# A nanobody against Ras suppressor protein 1

The target was Ras suppressor protein 1 (RSU1): SKSLKKLVEESREKNQPEVDMSDRGISSMLDVNGLFSLAHITQLVLSHNKLTTVPPNVAELKNLEVLNFFNNQIEELPTQISSLQKLKHLNLGMNRLNTLPRGFGSSRLLEVLELTYNNLNEHSLPGNFFYLTTLRALYLSDNDFEILPPDIGKLTKLQILSLRDNDLISLPKEIGELTQLKELHIQGNRLTVLPPELGNLDLTGQKQVFKAENNPWVTPIADQFQLGVSHVFEYIRSETYKYLYGRHMQANPEPPKKNNDKSKKISRKPLAAKNK

The starting nanobody, numbered sequentially along its chain, was: QGQLVESGGGLVQPGGSLRLSCADAGFTFDLYAMAWYRQAPGKERELVARITWGGRTNYADFVKGRFTISRDNAKSTLYLQMNSLKPEDTAMYYCAATKYTEYDLRPTSYDYWGQGTRVTVSA

This is the structural model for those sequences.
């Protein structure tokens, strides 16, 4: 493989818009001489490295549309990440994030945000997070969310929302405002009931995905899942279910116990080394 | 609900051509990166070609310009045009899709896999 120096030189000399520095053992972007001078690049891949931080210098890469930090050890992001105004795709999956920086929601073109396998919860989201109204896909799987903020309903262009393997105890009624949603993944949570407003969505067809297994559903819902997803949606649209839901919420039952075994989360396990 | 179905395999003479298709039966096709993998008997599954959700392609070295991966987002279909086929290309060919934009060559990193379609190139 080419040295990092050679990769930078070739991009500069040939005006190559895409740079792939994946699986290079990089511990700091500042150690890659000339990286931040590549103002022409639109795609930077730094997946499968050993980054613990991202320097503010990332903002110098003004033309980035794709930025990929998948499978690093990143603990925090600089506020300057939001100054990447052409950014459409940001992959931060399999890192060590427990918060997102102030002003993160200022990225005006962001379509895909991958945050799977981090240590985020509902308090990790900055106040303007839900201003990311251009999002088409939001991946929050394998984090520590116990609730999904009602402001999720502001992300009206979402086509994919993945909340797999969190600690969710409820979904807000505003989920029903996501009328473009084609894929909803809520498996592996602590959900007992579904908001009736979820019934506003068309998630049962051949071109849609609804995954909800491994939740402690109340018996009437669990029975419908055994019949199939279309039966679940027919049921939650019914007046019978709206009554049951109202009574369930008034009773305010104690949430199911949280599964405290985090050993299954991939963000806490080393990935298989790509050096093989 | 989120299935990939391959077609287009078969028996062909050396130097011949086949066009493999992979139809998406239920997910948001244009938000997935897709790939073709193959597995010959007794060998590990290997990448043949991949295409990002934005259309950027990458090919395994053994392809040497003989194969072309493409996608038609309107039809939710992935293609592999295989020309100048050799007996070494005999394998089961699999379609795969992943939500990530990175290029991960490990088979277990893809979210969805098809059942495979057999390609046999007779000697």

All structures and changes in binding described here were predicted, not measured.

## CDR2 and the surrounding loops

Step 1 combined W53Y, Y103P and D104W, leaving the predicted interaction about as strong as at the start. Binder Tyr53 added a hydrogen bond to target His89, Trp104 reached the target's tail at Ala272 to Asn275, and position 103 still made no lasting contact. The nanobody shifted, trading contacts elsewhere, and the mutations were dropped.

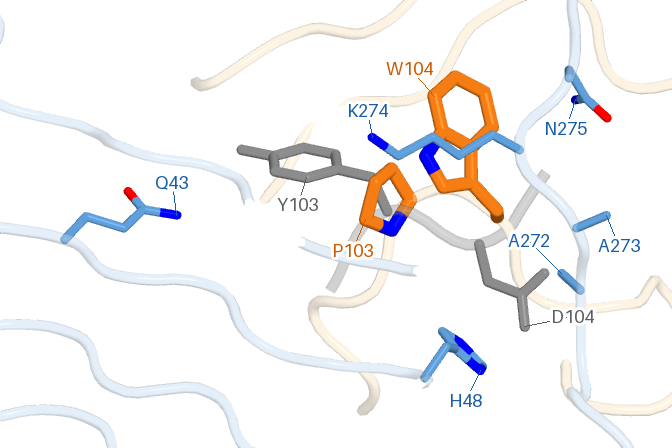
D104W and Y103P near target His48 and Ala272 to Asn275, with old side chains gray, new ones orange and target residues blue. Here and below, any dashes link polar atoms that lie close in one sampled model; only those that persist from model to model count as bonds in the text.

Step 2 tried W53Y alone, and binding was expected to stay much the same. Either ring lay against target His89, suggesting that the smaller one sufficed.

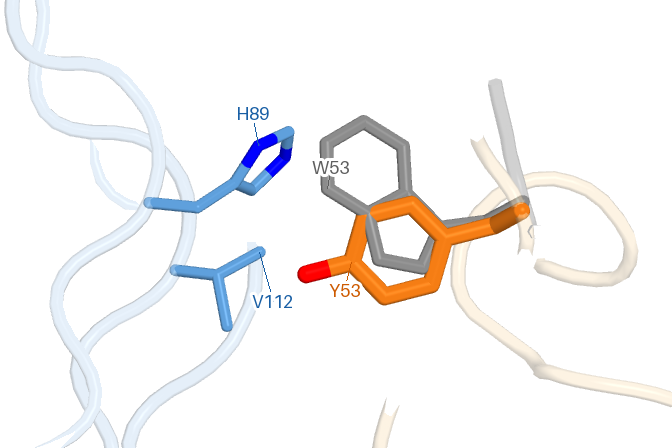
W53Y with target His89 and Val112.

Step 3 paired W53Y with E102P, and predicted engagement fell. Binder Glu102 had grazed target Ser47, His48 and Asn68, whereas proline found no regular partner. Since W53Y alone was neutral, proline was the likely cause, perhaps by constraining CDR3 or removing a polar group.

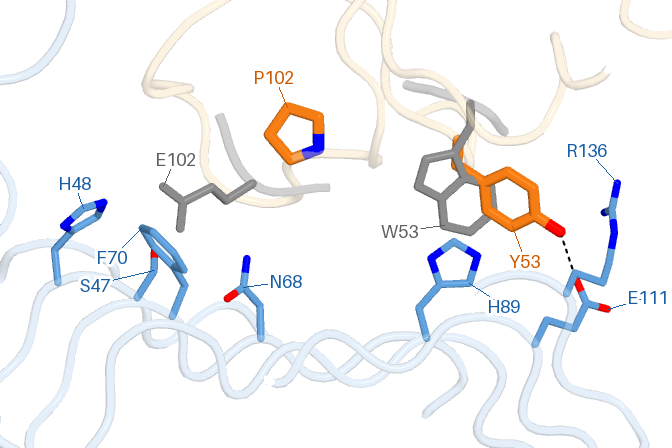
W53Y and E102P with target Ser47, His48, Asn68 and His89.

In step 4, W53Y with F62S made the modelled interaction neither stronger nor weaker. Binder Tyr53 gained a hydrogen bond to target Glu111, while framework position 62 stayed out of the interface.

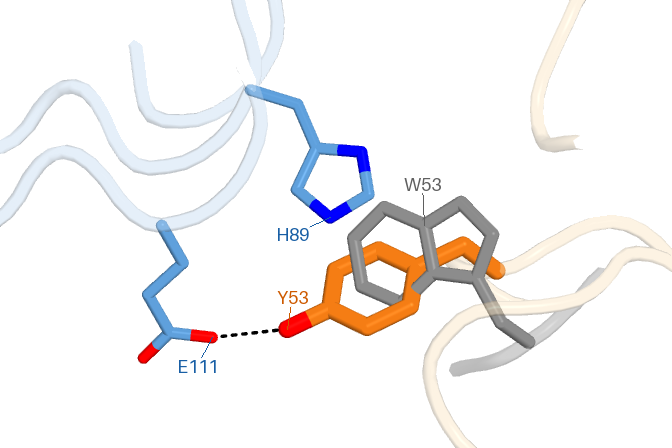
W53Y with target His89 and Glu111.

Step 5, L31M with W53Y, gave reason to expect far weaker binding. Binder Leu31 had rested against target Arg136 and Ile160. Flexible methionine may have fitted less well, but the nanobody could not be placed reliably enough to tell.

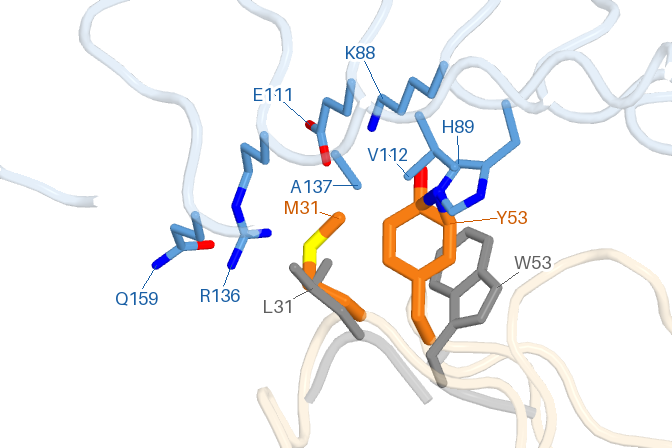
L31M and W53Y with target His89, Val112 and Arg136.

## CDR3 and the surface around target Tyr139

Step 6 introduced W53Y, K99L and S109E, and predicted engagement improved slightly. Binder Lys99 had touched only target Tyr139; leucine also reached Ile160 and His185, a patch plausibly suited to a nonpolar side chain. Binder Glu109 hydrogen-bonded to the backbone of target Ser267, and Tyr53 added target Val112. All three were carried forward, their separate contributions unknown.

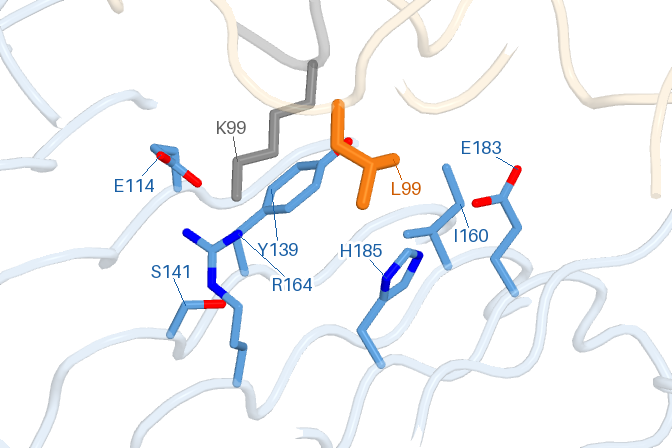
K99L with target Tyr139, Ile160 and His185.

Relative to the best design so far, step 7's L99K, Y103W and E109S weakened the predicted interaction. The binder's ring at 103 moved from target Phe70 to Val45, Ser47 and Asn68. That apparently did not offset the reversions, which gave up target Ile160, His185, Ile266 and Ser267.

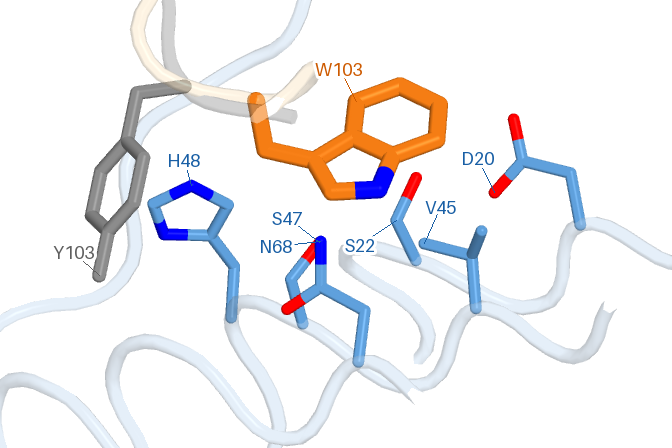
Y103W near target Val45, Ser47 and Asn68, with the old binder overlaid on the new pose.

Step 8, L99R with E109S, was expected to weaken binding slightly. Binder Arg99 formed a salt bridge with target Glu114 but lay near target Arg164, so repulsion may have offset the attraction. The bond to target Ser267 was also lost.

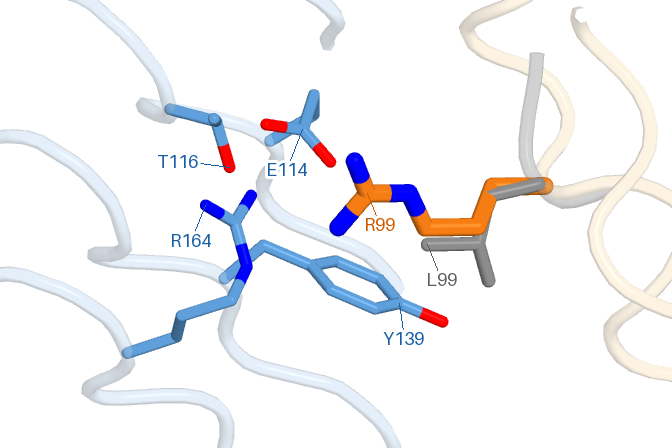
L99R near target Glu114, Tyr139 and Arg164, with the old binder overlaid on the new pose.

## The loops and the target's C-terminal tail

Step 9 brought F27D, F62S, Y103W and T108S, with a slight gain in computed engagement. Binder Phe27 had only brushed the target, whereas aspartate formed a salt bridge with target Lys182. Binder Trp103 extended beyond target Phe70 to Met94, Thr116, Tyr117 and Arg268. Either could have helped, while neither serine made lasting contact. All four were kept.

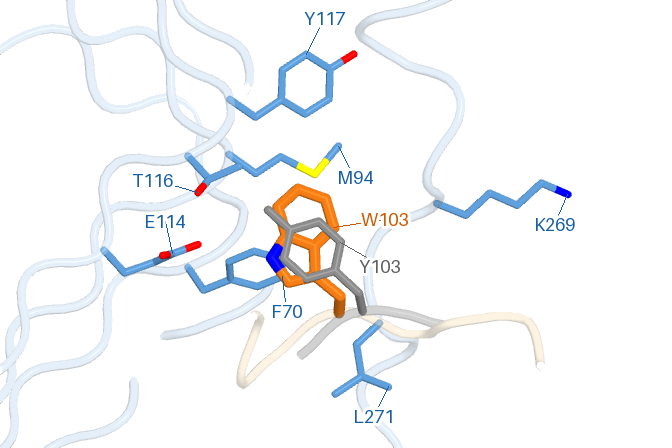
Y103W with target Phe70, Met94, Thr116 and Tyr117.

In step 10, D104R and L105D strengthened the predicted interaction and were retained. The old side chains had leaned on target Leu271 and Arg268, respectively; the new ones only skimmed the surface. Binder Leu99 gained a backbone hydrogen bond to target Tyr139, but the contacts did not clearly explain the gain.

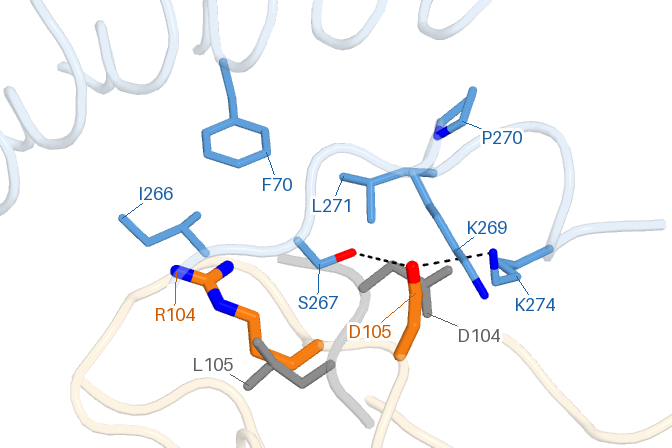
D104R and L105D with target Phe70, Ile266, Lys269 and Leu271.

Step 11 combined G54E, W103P, R104W and R106L, and slightly stronger binding was expected. Where binder Gly54 had offered almost nothing, glutamate met target Gln43 and Val66 and hydrogen-bonded to Asn68. Binder Trp104 lay along target Lys269 to Leu271, while Pro103 and Leu106 made only glancing contact. The set went forward, with no single mutation to credit.

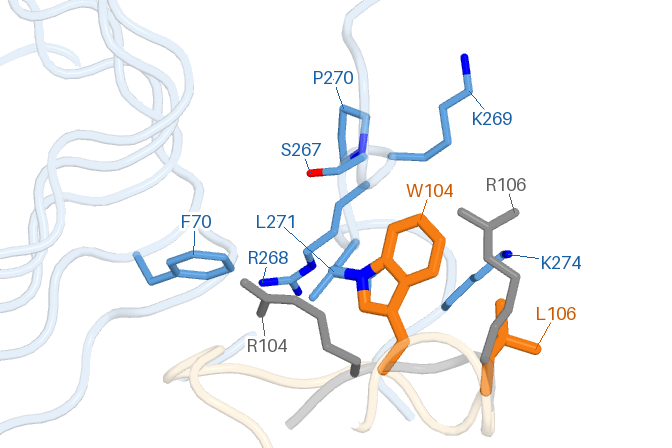
R104W and R106L with target Ser267 to Leu271 and Lys274.

## The target surface around Asp20 and Asn68

Step 12 tried R56D and E102T, and predicted engagement dropped sharply. Binder Arg56 had rested on target Val45; aspartate put a negative charge near target Asp20. Binder Thr102 lost glutamate's hydrogen bonds to target Asn68 and Arg268, and Glu54 also let go of Asn68. Repulsion and lost bonds could both have contributed.

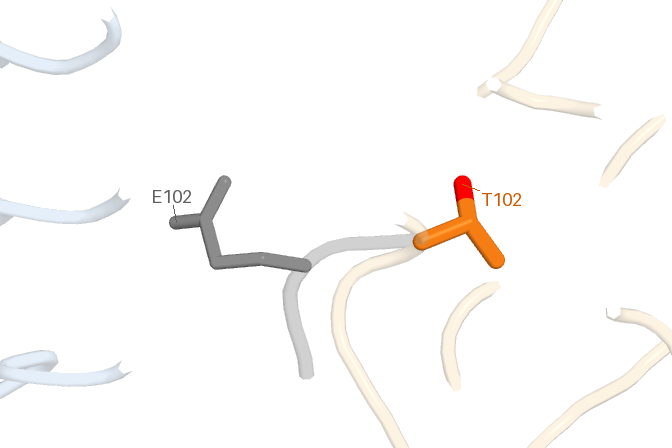
E102T, with the old binder overlaid on the new pose.

## CDR1 and CDR3 around target Ile160 and Arg268

Against the best design so far, step 13's D27F and L99F left the modelled interaction about unchanged and were not kept. Binder Phe99 retained leucine's partners and added target Ser162, while Phe27 forfeited the salt bridge to target Lys182. The effects may have cancelled, or both been small.

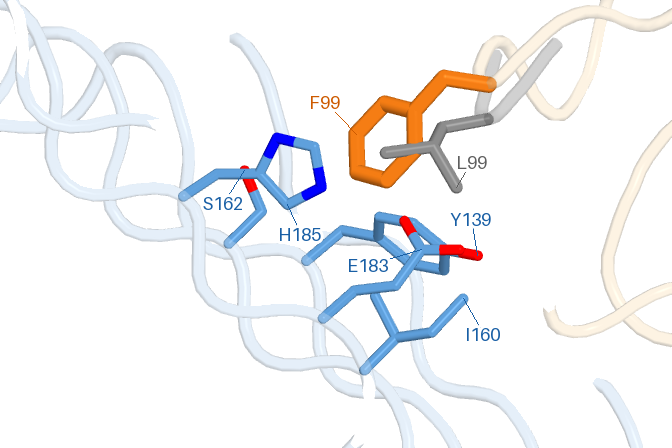
L99F with target Tyr139, Ile160, Ser162 and His185.

Step 14, L31F with W104R, gave reason to expect stronger binding, and both were adopted. Binder Phe31 kept target Arg136, Ala137 and Ile160 and added Val112 and Gln159, probably filling that patch more fully. Position 104 exchanged target Lys269 to Leu271 for Arg268, against which the new arginine packed despite their like charges.

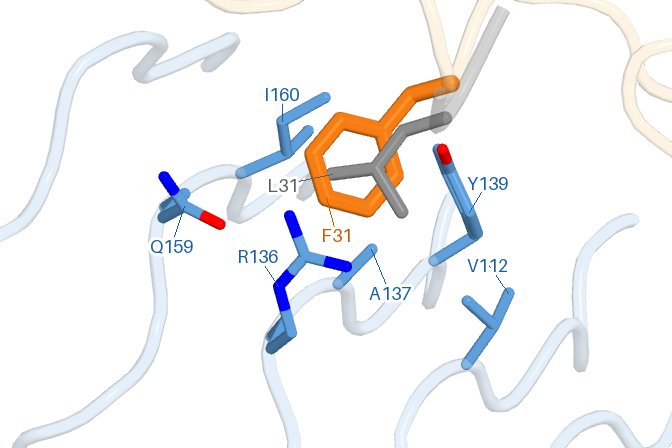
L31F with target Val112, Arg136, Gln159 and Ile160.

Step 15 made Y100W alone, and computed engagement slipped slightly. The larger ring kept target Arg268 and added Phe70 and Met94, but binder Glu54 lost its hydrogen bond to target Asn68. The extra bulk may have disturbed the fit elsewhere.

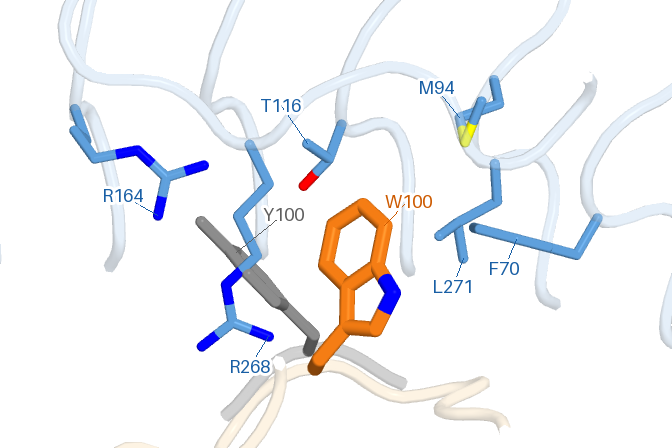
Y100W with target Phe70, Met94 and Arg268.

In step 16, F31L with Y100W made the predicted interaction weaker than in the best design so far. Binder Trp100 added target Thr116, while Leu31 no longer reached target Val112 or Gln159. The decline exceeded that with Y100W alone, supporting phenylalanine at 31.

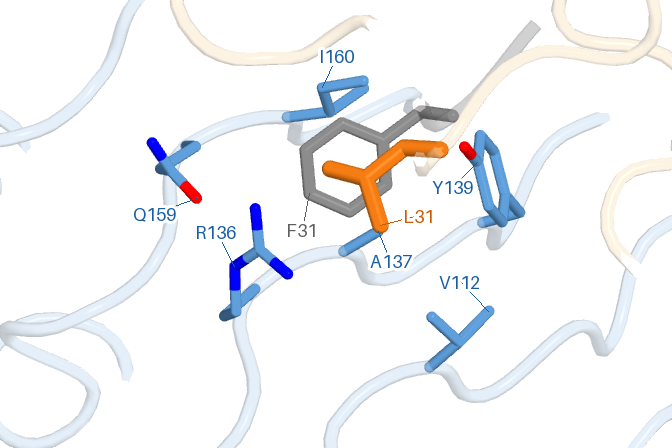
F31L with target Val112, Arg136, Gln159 and Ile160.

Step 17 combined F31L, Y100W and R104Y, and weaker binding was again expected. Binder Leu31 lost the same contacts, Trp100 added target Tyr117, and Tyr104 moved to target Leu271. Removing the like charge beside target Arg268 was apparently not enough to compensate.

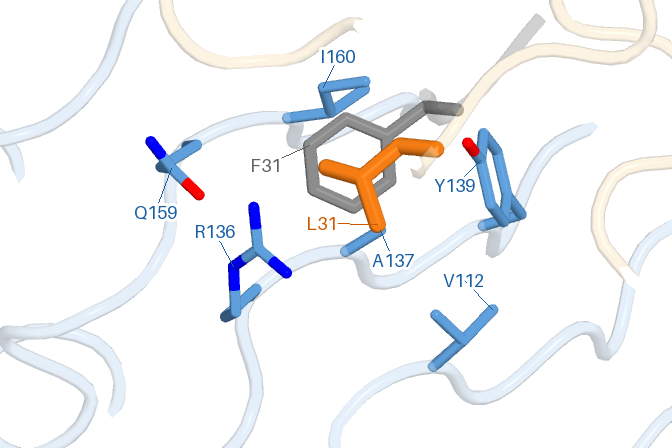
F31L with target Val112, Ala137, Gln159 and Ile160.

## The whole interface

The best design overall came from step 14 and was predicted to bind far better than the start: QGQLVESGGGLVQPGGSLRLSCADAGDTFDFYAMAWYRQAPGKERELVARITYEGRTNYADSVKGRFTISRDNAKSTLYLQMNSLKPEDTAMYYCAATLYTEPRDLPSEYDYWGQGTRVTVSA

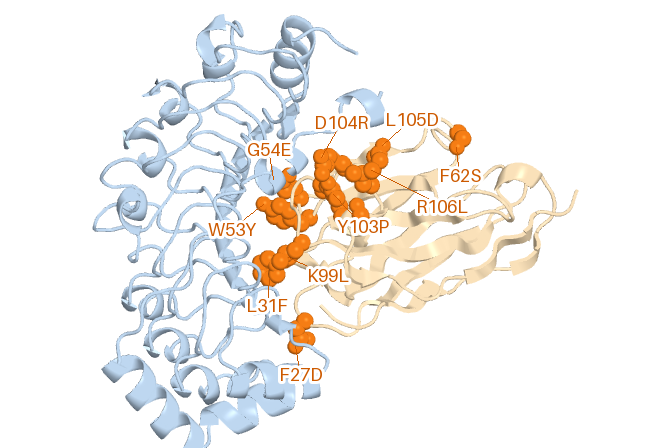
The final complex, with the target pale blue, the binder pale orange and side chains that differ from the start as orange spheres.

The predictions favored nonpolar packing on the target's strands: phenylalanine at binder position 31 against target Val112, Ala137 and Ile160, leucine or perhaps phenylalanine at 99 against target Tyr139 and His185, and an aromatic ring at 53 against target His89.

Around these, the favored design placed complementary polar groups. Binder Asp27, Asp30 and Glu109 paired with target Lys182, Arg136 and Arg268, respectively. Binder Thr28 and Tyr32 hydrogen-bonded to target Glu183, Glu54 and Glu102 to target Asn68, and Thr101 to target Asn91 and Glu114, although none of these was tested alone.

The predictions argued against methionine at binder position 31, proline at 102 and, mildly, tryptophan at 100. Less directly, combined mutations counted against a positive charge at 99 with serine at 109, and against aspartate at 56 with threonine at 102. Extra contact from a bulky CDR3 side chain was not in itself a reliable sign of better predicted binding.